Designing a minibinder against the toxin HigB-2

How can a small helical protein cover a greasy patch while satisfying the charges around it? This site on HigB-2, a toxin from Bacillota, sets hydrophobic side chains among lysines, arginines and a glutamate, so a binder must combine close packing with suitable polar partners.

Target sequence: MYEIVLYEDIQGNCPIQTFIDELDNKAQHEKNARVQFKQIMFCVEILKGSGTRTGEPYTKHIKEELWELRPGRNRILFFGWRNNTFVLLHAFQKTTRKTPPSEIQKAEREMQDWLNRVGH

Starting binder: QSERSERREVLIKLLKEYFEDILEVVGDPKFSEEIEKAFDQALKAAEKNPSDEEFRKQLFALNQYIFDEYEEAEAKKKKKNQ

The binder meets the target with its first and third helices. All structures and outcomes here are computed, and no affinity has been measured. Each step changes the incumbent, the best binder so far, and is carried forward only if it improves on it.

Step 1. Q: What do L11H, L15F, L59K and F60Y do together? A: Predicted binding is greatly reduced, and the variant has no reliable pose. All the original side chains rest against target F42. Putting polar or charged groups beside that ring plausibly spoils a hydrophobic core, but no single change can be blamed.

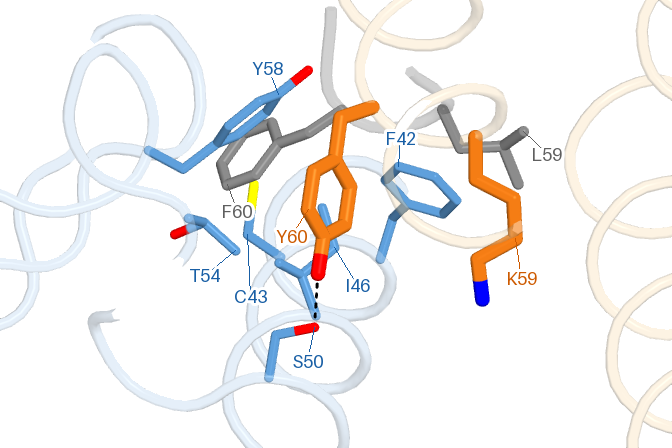
Binder changes F60Y and L59K near target F42, I46 and Y58, with old side chains gray, new ones orange and target residues blue. Dashes in these pictures mark polar contacts in a single prediction; some don't hold up in repeat predictions, and the text doesn't count them.

Step 2. Q: How does F60M, in helix 3, fare alone? A: It is predicted to be harmful. Methionine keeps target I46, T54 and Y58 but loses F42 and C43, and binder F67 leaves target Q39. New hydrogen bonds to target Y58, from the M60 backbone and binder N63, apparently do not compensate. A flexible chain may fill this space less well than a ring in this setting.

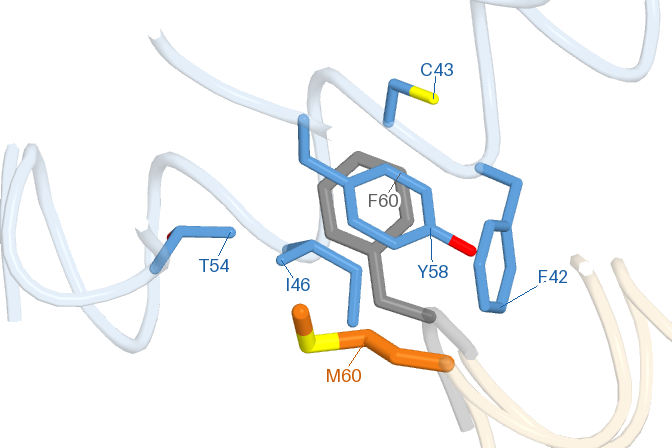
F60M beside target F42, C43, I46, T54 and Y58.

Step 3. Q: What follows from L11V, E24Q, R56Q and F60W? A: Predicted binding is essentially unchanged. V11 loses target F42, Q24 trades a salt bridge to target R34 for a hydrogen bond, and Q56 loses the bond to the target G49 backbone. W60 packs only against target Y58. Gains elsewhere may offset this: binder R7 pairs with target E45, and binder K57 meets target T54.

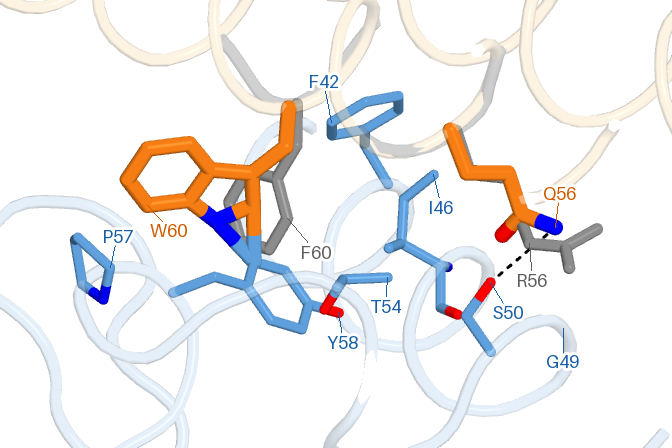
F60W and R56Q with target I46, G49, S50 and Y58.

Step 4. Q: Does E17I, in helix 1, matter? A: Yes, predicted binding is reduced. Both side chains lie against target K38, so the contacts do not explain the loss. Removing a negative charge near a lysine is one possible cost.

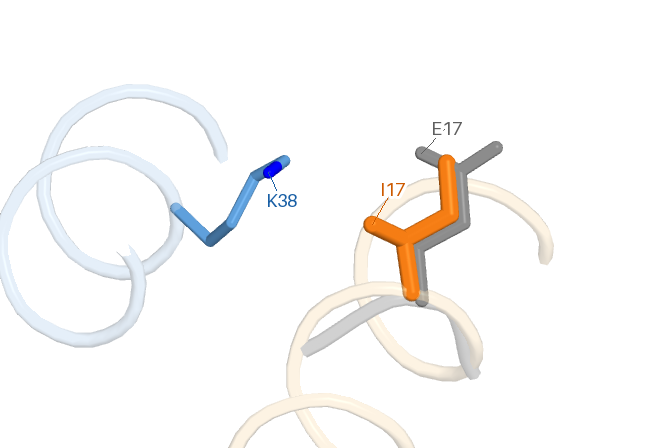
E17I next to target K38.

Step 5. Q: What is the effect of Y18K, also in helix 1? A: It is predicted to be very harmful. Lysine preserves the tyrosine's hydrogen bond to target Q39 and its packing with K38 and Q39, but loses V35. Binder F67 now reaches target V35 and binder E24 reaches target K31, to little apparent benefit. The ring's broad surface probably matters, and a positive charge may be unwelcome beside target K38.

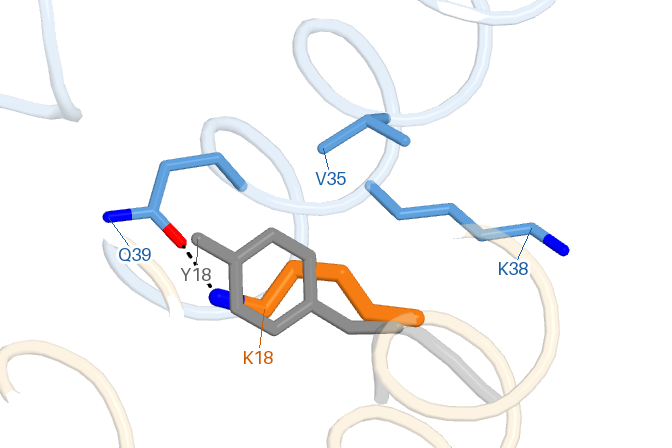
Y18K among target V35, K38 and Q39.

Step 6. Q: What about V10A, L14I, R56K and Y70E? A: Predicted binding falls steeply, with no dependable placement of the binder. Originally, V10 touches target E45, L14 touches F42 and E45, R56 hydrogen-bonds to G49 and S50, and Y70 engages N32 and V35. These supports span the site, and their individual costs cannot be separated.

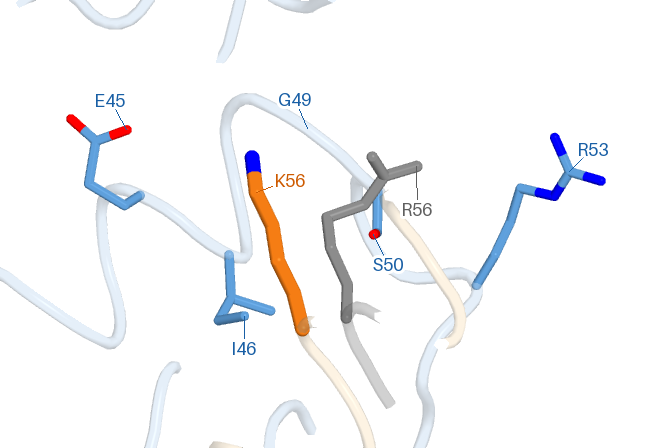
R56K near target I46, G49, S50 and R53.

Step 7. Q: How does V25E, in helix 1, compare? A: It is predicted to be harmless. Glutamate packs against target K31 as valine does, without forming a salt bridge. Opposite charges side by side do not guarantee a gain.

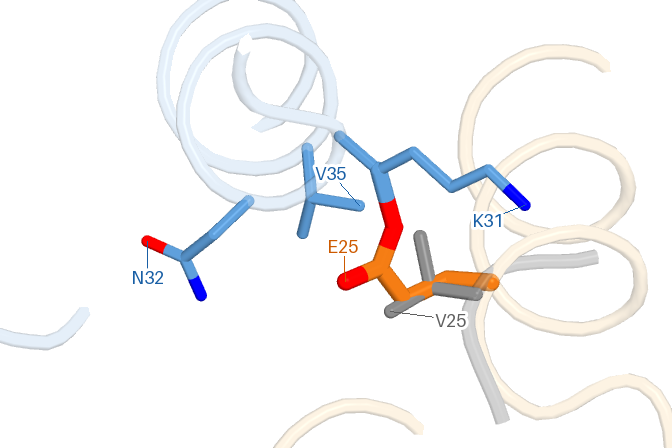
V25E with target K31, N32 and V35.

Step 8. Q: What comes of E17L, L59E, A61V and E71R? A: The set is predicted to be severely harmful, and its pose is uncertain. In the incumbent, E17 adjoins target K38, L59 covers F42, A61 grazes Y58 and E71 pairs with R73. An acid against a ring and an arginine facing an arginine are both plausible liabilities, though neither is tested alone.

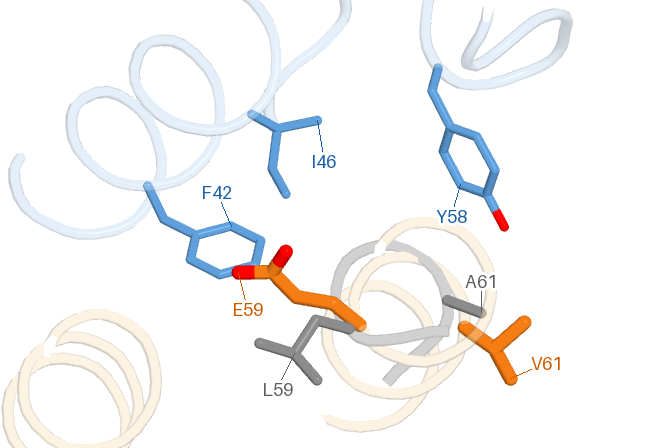
L59E and A61V, with the variant overlaid on the earlier design's pose, near target F42, I46 and Y58.

Step 9. Q: What does K57Y do in helix 3? A: Predicted binding stays about level. Lysine only brushes target R53 and T54, while tyrosine packs against target Y58. The added aromatic contact appears to be worth little.

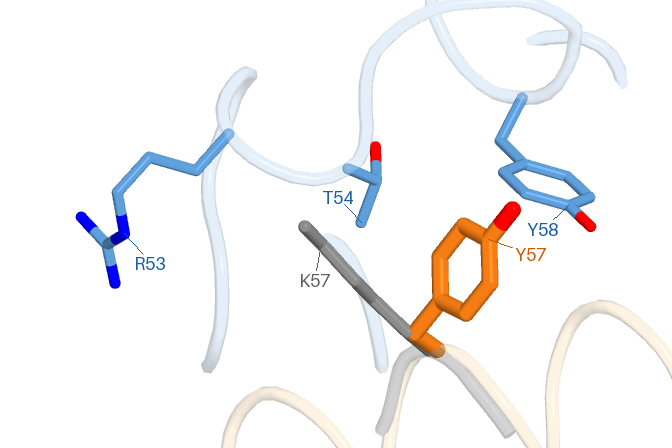
K57Y near target R53, T54 and Y58.

Step 10. Q: And F60Y by itself? A: This change is predicted to be harmless. Tyrosine keeps target Y58 and hydrogen-bonds to its backbone, but gives up F42, C43, I46 and T54. The new bond may compensate. Since methionine retains more of the original packing in step 2 yet fares worse, contacts alone do not explain this position.

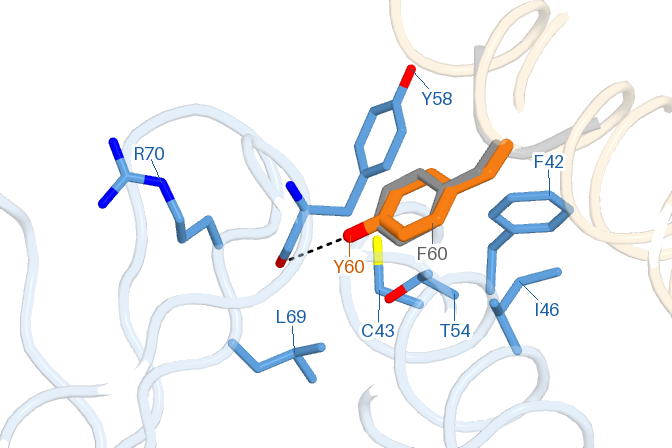
F60Y amid target F42, C43, I46, T54 and Y58.

Step 11. Q: What happens when D21Y, E53W and E71V join F60Y? A: Predicted binding is sharply reduced. The salt bridges from binder D21 to target R34 and K38, from E53 to target R53 and from E71 to target R73 all disappear. Y21 adds packing against target V35, and W53 and Y60 find hydrogen bonds to the target backbone. With F60Y neutral alone, the missing acids are a likely cause, although binder L11 also loses target F42.

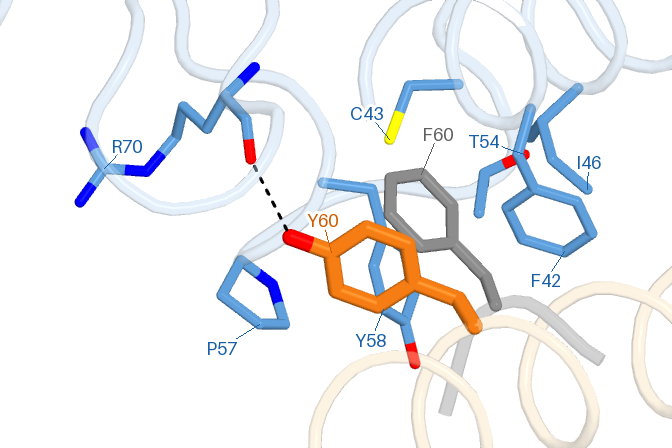
F60Y with target C43, Y58 and R70.

Step 12. Q: How do V10R, L11R, E17D and F60L perform? A: They are predicted to be very harmful together. R10 gains a salt bridge to target E45 and D17 stays against K38, but R11 loses F42 and E45, and L60 loses F42 and C43. Binder E53 also loses its salt bridge to target R53, and binder R56 leaves target G49. The new charge pair seemingly cannot repay such widespread losses.

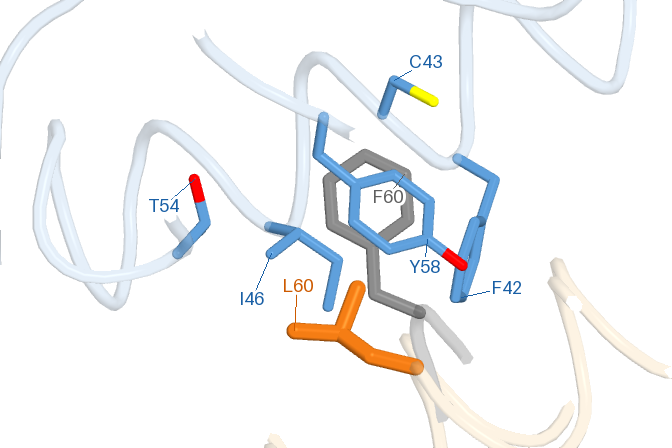
F60L beside target F42, C43, I46, T54 and Y58.

Step 13. Q: What does shortening an acid in helix 3, E53D, do? A: It is predicted to be helpful, and this variant becomes the incumbent. Aspartate keeps the salt bridge to target R53 and adds a hydrogen bond to S50, probably because the shorter chain positions its carboxylate for both. Meanwhile, binder F60 gains target L69, and binder E17 eases away from target K38.

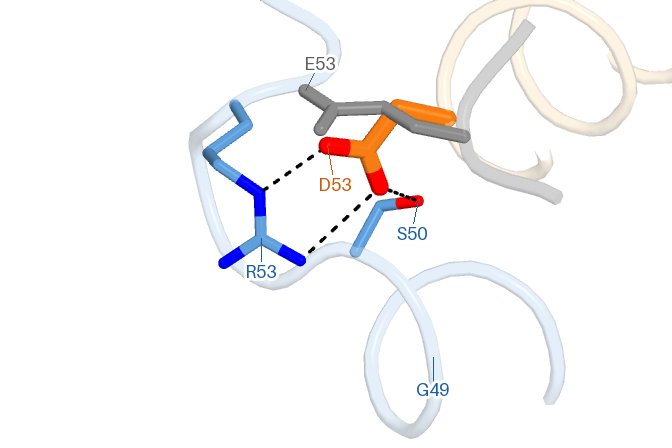
E53D with target G49, S50 and R53.

Step 14. Q: On that background, what do R7Q, D21E, F60M and K80A do? A: Predicted binding is improved, and the new incumbent carries them all. Q7 keeps target M1 and hydrogen-bonds to the side chain and backbone of E45. E21 adds target V35 and retains the salt bridge to R34, though not to K38. M60 exchanges target C43 and L69 for F42, and binder L14 gains target M41. Position 80 has no lasting contact before or after. No change earns individual credit, and F60M, predicted to be harmful in step 2, may suit this setting or simply be outweighed.

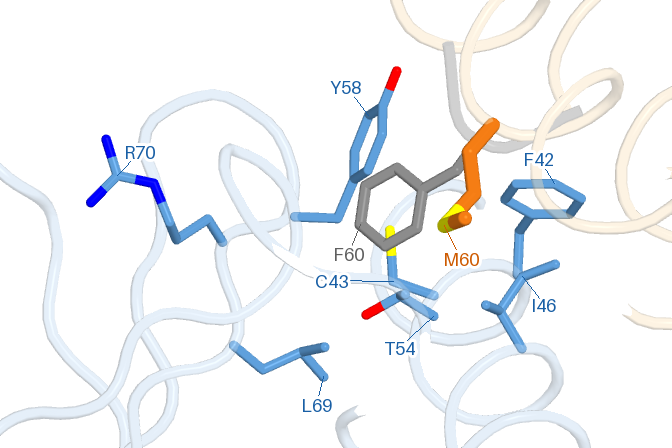
F60M among target F42, C43, I46, Y58 and L69.

Step 15. Q: What results from E3R, L14I, E17I and E21Q in helix 1? A: The combination is predicted to be harmful. R3 reaches target M1, I14 keeps leucine's partners, and I17 packs against target K38. Q21, however, loses target V35 and the salt bridge to R34. Removing acids near these basic residues may be the cost, consistent with step 4.

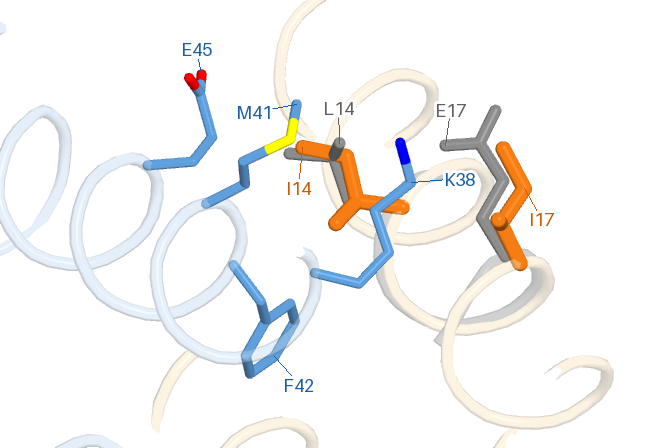
L14I and E17I near target K38, M41, F42 and E45.

Step 16. Q: What do Q7A, D53S, R56S and F67Y do? A: Predicted binding is much reduced. A7 cannot hydrogen-bond to target E45, S53 loses S50 and R53, and S56 keeps only its bond to S50. Y67 adds target Q39, but binder L11 slips off target F42. The smaller side chains probably dismantle too much of the polar network.

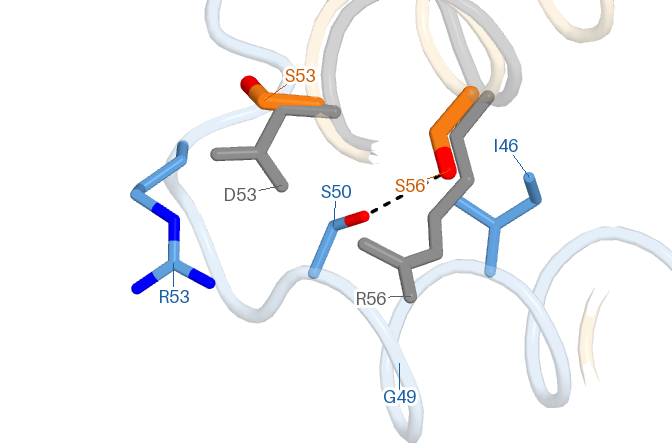
R56S and D53S with target I46, G49, S50 and R53.

The best design is the incumbent from step 14, carrying R7Q, D21E, E53D, F60M and K80A. Its interface is confidently modelled, and its predicted binding is greatly improved over the start.

Final binder: QSERSEQREVLIKLLKEYFEEILEVVGDPKFSEEIEKAFDQALKAAEKNPSDDEFRKQLMALNQYIFDEYEEAEAKKKKANQ

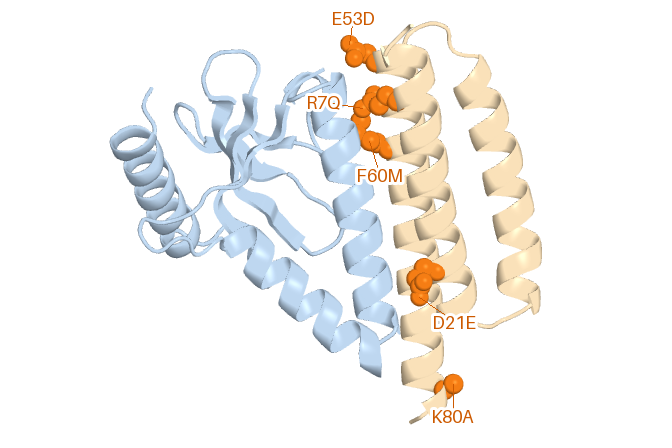
The final complex, with the target pale blue, the binder pale orange and side chains that differ from the start as orange spheres.

What does this target want? The predictions favor hydrophobic side chains at binder positions 11, 14, 15 and 59, around target F42, and a large one at 60, where the choice depends on context. They favor tyrosine over lysine at 18, against target V35, K38 and Q39.

Around that core, they favor acids at binder 21, 53 and 71, facing target R34, R53 and R73, with aspartate at 53 also reaching S50. Glutamate is preferred to isoleucine at 17. The best design also hydrogen-bonds through Q7 to target E45, R56 to G49 and S50, N63 to Q39 and Y70 to N32, though their separate values are untested. Binder positions 25 and 57 tolerate the replacements tried.

Largely from combined changes, the predictions argue against placing charges on target F42, removing the acids that face its arginines, or shrinking the side chains that hydrogen-bond around E45 and S50.